# Fitting a minibinder to a basic helical surface

The site on this target, a DUF2218 domain-containing protein, poses a problem of mixed chemistry. Its helices display arginines and a lysine among neutral polar groups and aromatic rings. A binder must cover them while compensating for the water that each buried polar group gives up.

Target sequence: MPRSEARVATDRPHRYAKQLASHLGRRSETSWDEETGEGRLLFQNGTGSLTAVDGALLLSVESEAEHLDLLEDVVGRHLVRFGTKDELVVEWRRDTGEPGTSQRKAEDAE

Starting binder, 83 residues: SEEELLAGLTPEEREQLREPIEELRRAIRNGEFSDELYERNFARANDRVDELGKERAEEVADAGHDIFLRLFKEALEAERRAQ

In silico complex, binder last:
Amino acid sequence: MPRSEARVATDRPHRYAKQLASHLGRRSETSWDEETGEGRLLFQNGTGSLTAVDGALLLSVESEAEHLDLLEDVVGRHLVRFGTKDELVVEWRRDTGEPGTSQRKAEDAE
Amino acid sequence: SEEELLAGLTPEEREQLREPIEELRRAIRNGEFSDELYERNFARANDRVDELGKERAEEVADAGHDIFLRLFKEALEAERRAQ
């Protein structure tokens, strides 16, 4: 199964992971375990994971290659909006050899 | 309940969440709720709780987050009834 990963540098990995799982859980099945710092995302077209570690939030998505763009965008677009002063940047690396996408908060998105 | 989520917070801590929450409530009442408004006020609440200092910000952000989830569910119910 094709896979894409991103490491998002942040001082608040647990906060953002919980918020991300919750936001996506409004329209998909998600879980977050505060004790382990791990979460799972179940999308119609694939799956994802969240791992909060010291200094970073680790993201992954797995799907058929044609859906990686969609899953990267859904996860990254929601995440980058949570911190207005933390300029979160998500840069995806795929195992397919294709370039991954990236997301960051737009400057005029207030 | 919102009362239970706020019970562990000081008046100053609750004040940081007040305006984002009230804006979403008004939007739900007025039929003006949207994903964009929700996201904007969610980020606004995160910024406001960070003014409390690092030791309290995470706890207050947690309470705010749970309140936002309740408001989102209320908005979905209001949207269903309007259809």

The binder meets the site with its third and fourth helices. Nothing here is measured: the structures are predicted, and a computed interface score decides each outcome. Each candidate is built on and compared with the current lead, initially the starting design, and only improvements carry forward. Residues belong to the binder unless marked as the target's.

## 1. Tyr38 to Phe

Changing Tyr38 to Phe in helix 3 is predicted to diminish binding. Tyrosine rests against target His23 and Arg26, whereas phenylalanine only grazes that histidine. Neighbouring Glu39 also switches its salt bridge from target Arg26 to Arg81, so the hydroxyl may help organize this region.

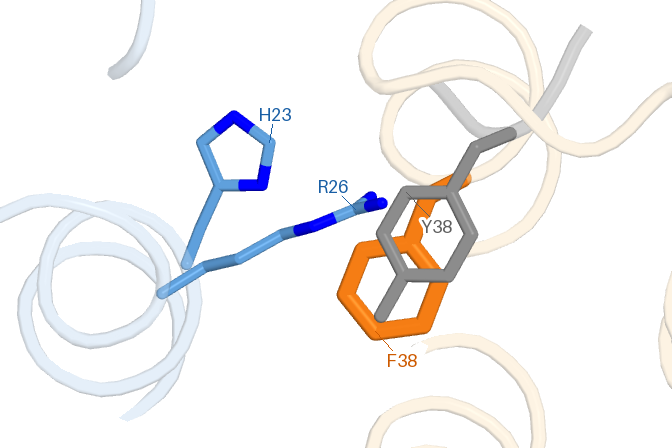
Tyr38 (gray) to Phe (orange), with target His23 and Arg26 (blue). Throughout, dashed lines are the polar contacts of just the one model drawn; only those that persist from model to model count as bonds in the text.

## 2. Tyr38 to Gln, Asn46 to Trp

Combining Tyr38 to Gln with Asn46 to Trp is predicted to weaken binding greatly. Asn46 hydrogen-bonds to target Gln19 and the backbone of target Phe82, a role that a bulky indole probably cannot fill. No reliable complex emerges, and neither replacement can be blamed alone.

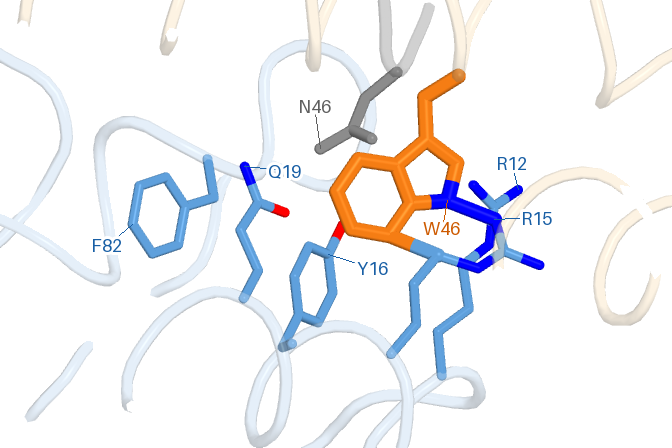
Asn46 to Trp, with target Arg15, Gln19 and Phe82.

## 3. Tyr38 to Phe, Ala43 to Gly

Tyr38 to Phe with Ala43 to Gly is inferior by the score. Phe38 touches target His23 but lacks tyrosine's packing against target Arg26. Position 43 stays marginal to the interface, though glycine may loosen its helix.

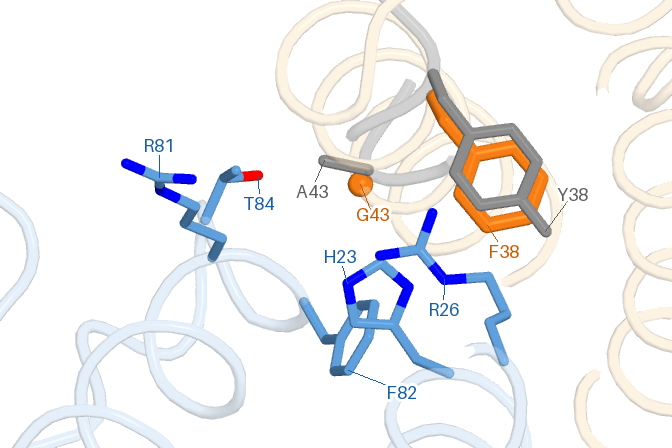
Tyr38 to Phe and Ala43 to Gly, with target His23, Arg26, Arg81 and Phe82.

## 4. Glu39 to Leu, Asp47 to Ser

Together, Glu39 to Leu and Asp47 to Ser in helix 3 are predicted to boost binding. Glutamate's polar bonds to target His23 and Arg26 give way to leucine's packing against target His23, Arg81 and Phe82. Ser47 loses aspartate's hydrogen bond to target Thr84. Nonpolar packing plausibly explains the gain, but the effects are not separated. Both replacements enter the current lead.

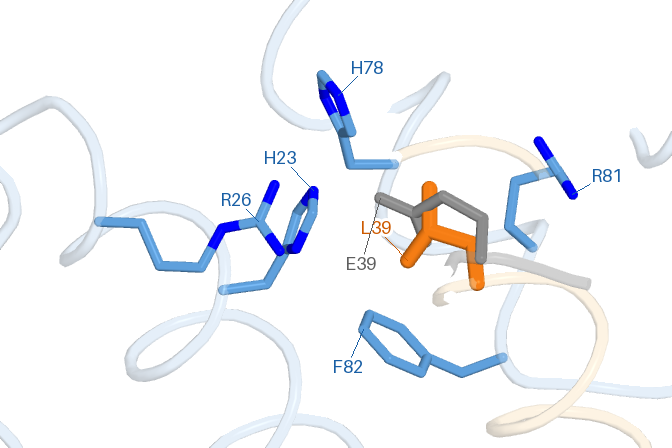
Glu39 to Leu, with target His23, Arg26, Arg81 and Phe82.

## 5. Leu39 to Glu, Phe72 to Tyr

Returning Leu39 to Glu while changing Phe72 to Tyr is far inferior by the score. Glutamate forms salt bridges with target Arg26 and Arg81 but leaves target Phe82. Either ring at 72 lies against target Arg26, which hints that the cost arises at 39, perhaps from burying a charge.

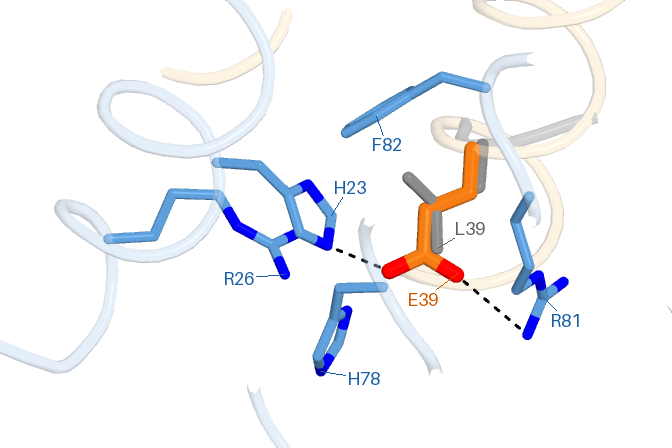
Leu39 to Glu, with target His23, Arg26, Arg81 and Phe82.

## 6. Asn46 to His, Glu58 to Asp

Asn46 to His plus Glu58 to Asp is predicted to diminish binding sharply. Histidine may disrupt asparagine's hydrogen bonds, and aspartate may fall short of glutamate's partner, target Arg15. The binder's placement is too uncertain to confirm either idea.

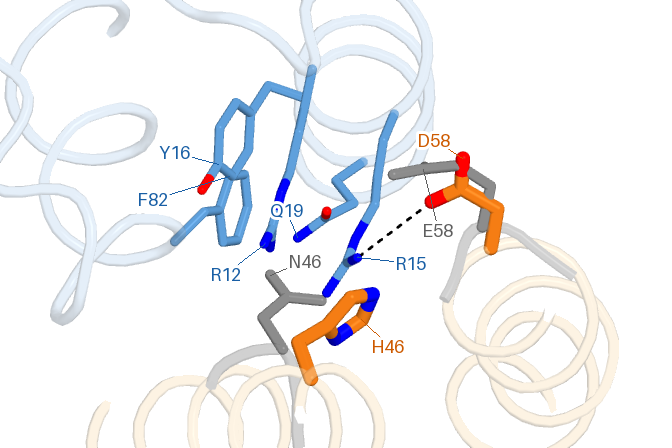
Asn46 to His and Glu58 to Asp, with target Arg15, Gln19 and Phe82.

## 7. Phe33 to Leu

The loop replacement Phe33 to Leu is predicted to weaken binding. Neither side chain touches the target consistently, and the contacts gained elsewhere do not explain the decline.

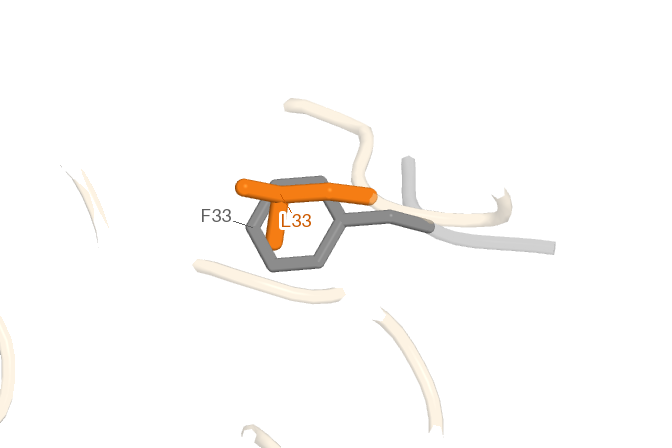
Phe33 to Leu, with no target residue near enough to draw.

## 8. His65 to Glu

In helix 4, His65 to Glu is much inferior by the score. Histidine lies against target Lys18 and Gln19 and hydrogen-bonds to target Ser22. An acid near lysine looks attractive, yet the candidate has no dependable docking geometry. The ring's packing may matter more than added charge.

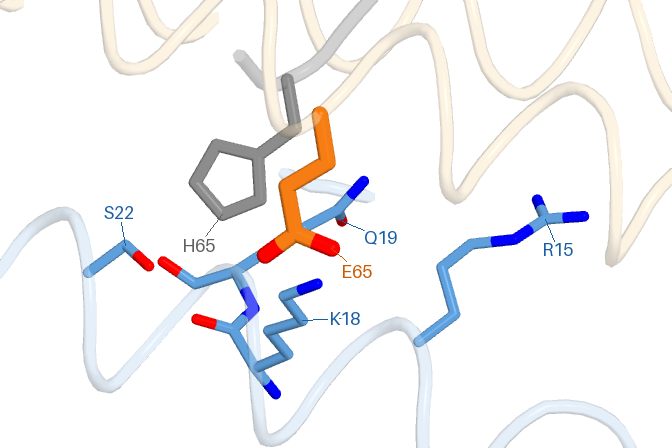
His65 to Glu, with target Lys18, Gln19 and Ser22.

## 9. Phe42 to Leu

In helix 3, Phe42 to Leu is predicted to strengthen binding and joins the current lead. Both side chains contact target Gln19 and Phe82, while His65 now loses its hydrogen bond to target Ser22. Leucine may fit more comfortably, but the contacts offer no clear explanation.

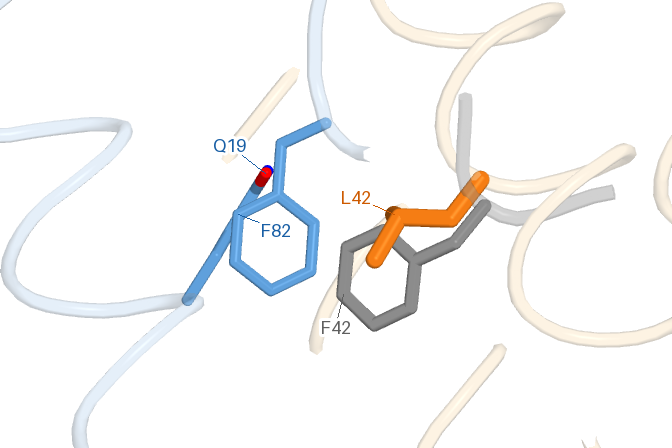
Phe42 to Leu, with target Gln19 and Phe82.

## 10. Ala57 to Leu, Ala61 to Tyr

Enlarging Ala57 to Leu and Ala61 to Tyr in helix 4 is predicted to diminish binding greatly. Ala61 sits against target Arg15, which Ala57 merely brushes. The added bulk may prevent close approach, although no trustworthy arrangement is available to show this.

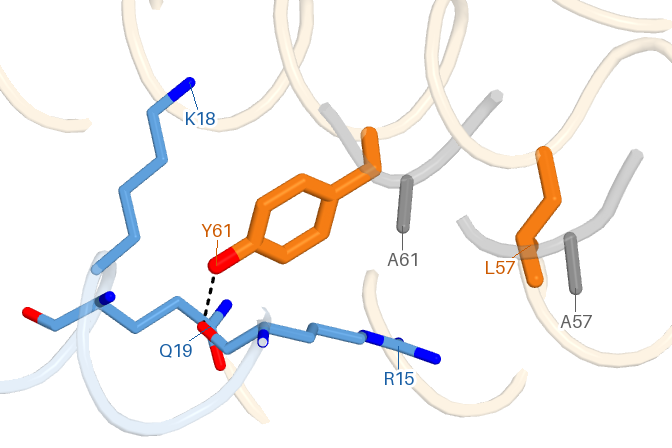
Ala57 to Leu and Ala61 to Tyr, with target Arg15, Lys18 and Gln19.

## 11. Ala57 to Ser, Glu58 to Gly

The candidate carrying Ala57 to Ser and Glu58 to Gly is far inferior by the score. Position 57 remains peripheral, but glycine forfeits both packing and a salt bridge with target Arg15. Asn46 also loses its backbone hydrogen bond to that arginine. These losses probably contribute, as may a more flexible helix.

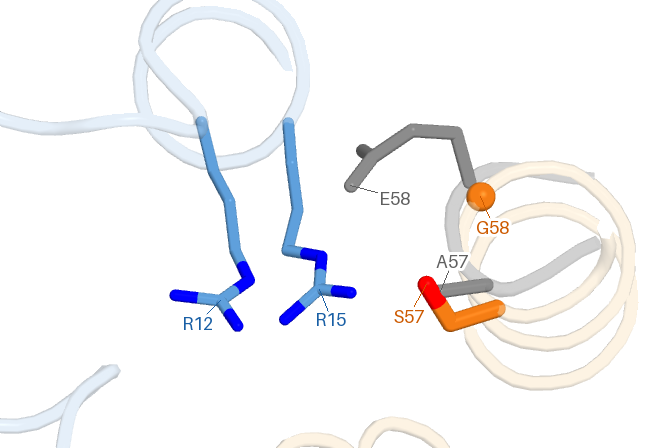
Ala57 to Ser and Glu58 to Gly, with target Arg12 and Arg15.

## 12. Leu39 to Phe, Ala61 to Ser

Pairing Leu39 to Phe with Ala61 to Ser is predicted to weaken binding substantially. Phenylalanine keeps leucine's partners, while serine trades packing on target Arg15 for a hydrogen bond to target Gln19. Leu42 loses contact with that glutamine, and Glu36 loses its salt bridge to target Arg81. Either replacement could be displacing its neighbours.

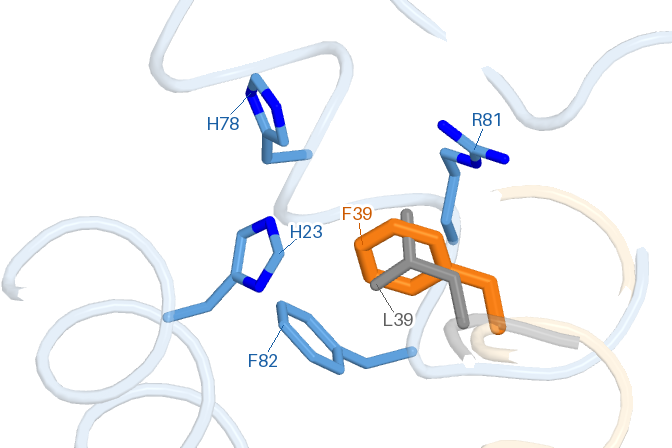
Leu39 to Phe, with target His23, His78, Arg81 and Phe82.

## 13. Phe72 to Met, Leu76 to Glu

Phe72 to Met with Leu76 to Glu, both in helix 4, is superior by the score and becomes the current lead. Methionine preserves the packing against target Arg26, and glutamate adds a salt bridge to it where leucine had no lasting contact. The new charge pair is a likely contributor, though neither replacement is tested alone.

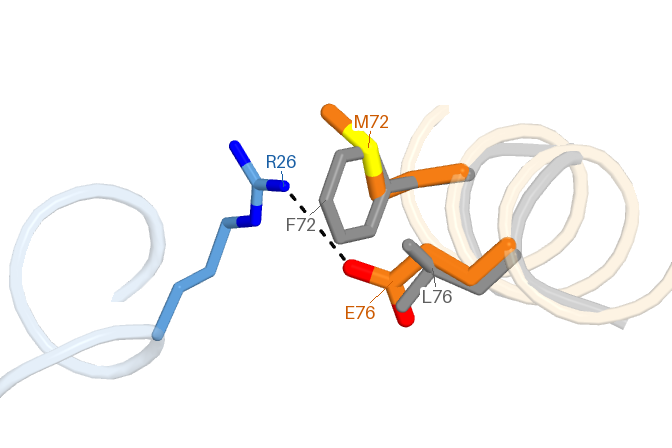
Phe72 to Met and Leu76 to Glu, with target Arg26.

## 14. His65 to Asp, Leu69 to Asn

Changing His65 to Asp and Leu69 to Asn is predicted to diminish binding strongly. Asp65 hydrogen-bonds to target Gln19 but no longer covers target Lys18. Asn69 exchanges packing on target Ser22 for a hydrogen bond. Such bonds may not repay the lost packing and the cost of shedding water.

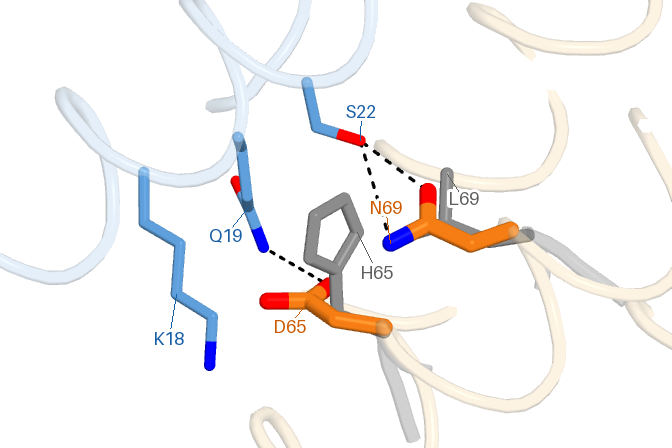
His65 to Asp and Leu69 to Asn, with target Lys18, Gln19 and Ser22.

## 15. Leu39 to Tyr

On its own, Leu39 to Tyr is far inferior by the score. Tyrosine retains leucine's partners and adds hydrogen bonds to target His23 and His78. However, Asp35, Leu42 and His65 lose contacts with target Arg26, Gln19 and Lys18, respectively. A large ring here seems to gain locally at the expense of the wider fit.

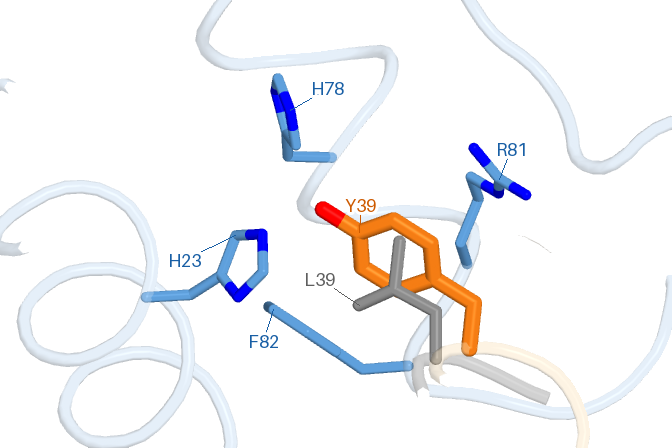
Leu39 to Tyr, with target His23, His78, Arg81 and Phe82.

## 16. Glu58 to Tyr, Leu69 to Ala

Glu58 to Tyr alongside Leu69 to Ala is predicted to weaken binding severely. The pair removes an acid facing target Arg15 and shortens the side chain covering target Ser22. The modelled complex is too uncertain to reveal new contacts.

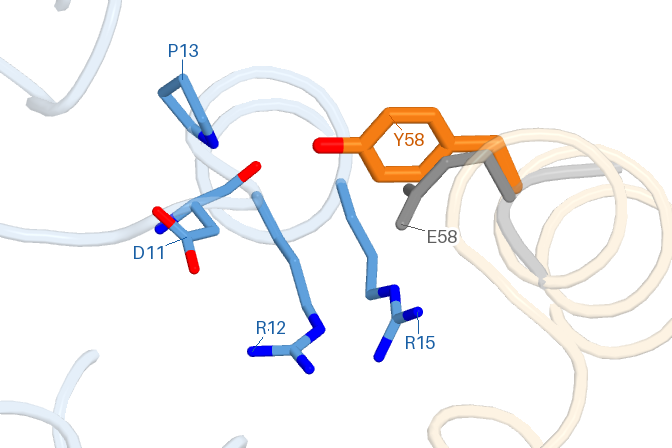
Glu58 to Tyr, overlaid on the current lead's pose, with target Asp11, Arg12, Pro13 and Arg15.

## 17. Leu39 to Asp

The replacement Leu39 to Asp is inferior by the score. Aspartate hydrogen-bonds to target His23 and pairs with target Arg81, but Glu36 loses its own bridge to that arginine. Leucine's contact with target Phe82 also disappears, so the binder apparently sacrifices packing just to exchange salt bridges.

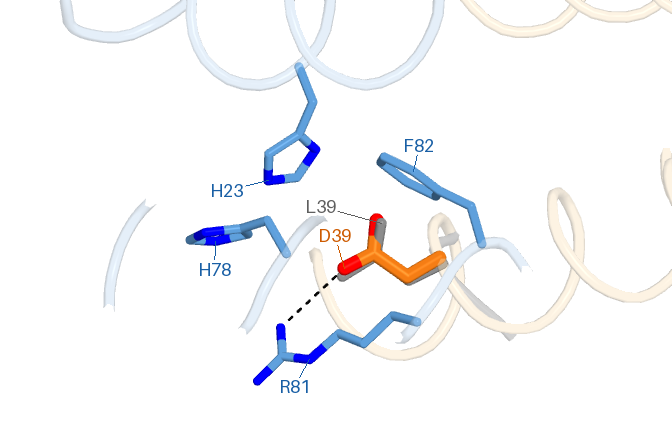
Leu39 to Asp, with target His23, Arg81 and Phe82.

## 18. Glu58 to Tyr

Alone, Glu58 to Tyr is predicted to diminish binding greatly. Tyrosine engages target His14 and Glu34 instead of target Arg15, and Asn46 loses its backbone hydrogen bond to that arginine. This replacement could therefore account for candidate 16, leaving the effect of Leu69 to Ala unknown.

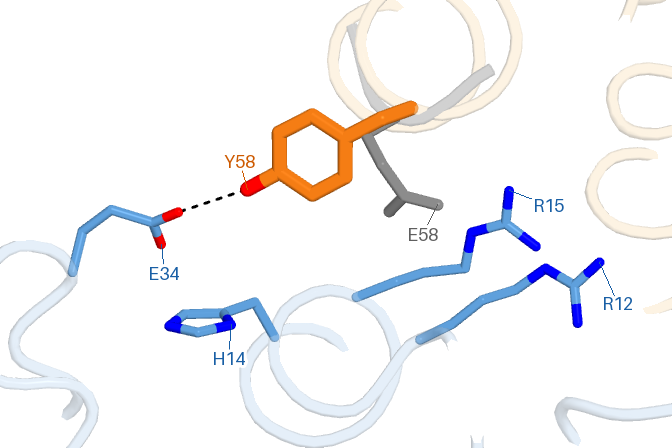
Glu58 to Tyr, with target His14, Arg15 and Glu34.

## The resulting design

Candidate 13 is the best overall and is far superior to the start by the score. It carries Glu39 to Leu, Phe42 to Leu, Asp47 to Ser, Phe72 to Met and Leu76 to Glu.

Final sequence: SEEELLAGLTPEEREQLREPIEELRRAIRNGEFSDELYLRNLARANSRVDELGKERAEEVADAGHDIFLRLMKEAEEAERRAQ

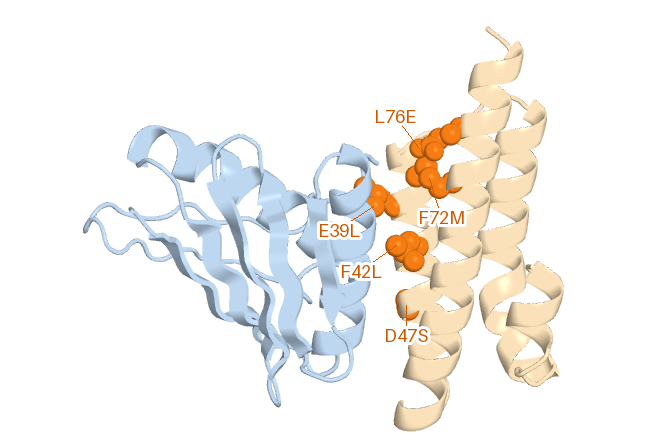
The final complex, with the target pale blue, the binder pale orange and the replaced side chains as orange spheres.

## What this target wants

The predictions favor a compact, largely uncharged centre flanked by acids. Leucines at 39 and 42 cover target Gln19, His23, Arg81 and Phe82, with tyrosine preferred over phenylalanine at 38 and histidine over acids at 65. Asn46 supplies hydrogen bonds, while small Ala61 and nonpolar Leu69 and Met72 supply packing, although their importance is inferred only from paired replacements.

Among the acids, Glu58 facing target Arg15 has the clearest support. Asp50 pairs with target Arg12 and Arg15, Asp62 with target Lys18, Glu36 with target Arg81, and Asp35 and Glu76 with target Arg26.

The predictions disfavor aromatic or acidic residues at 39, added bulk at 57 and 61 together, and leucine in place of the loop's Phe33. They also argue against gaining a hydrogen bond or salt bridge at the price of existing central packing.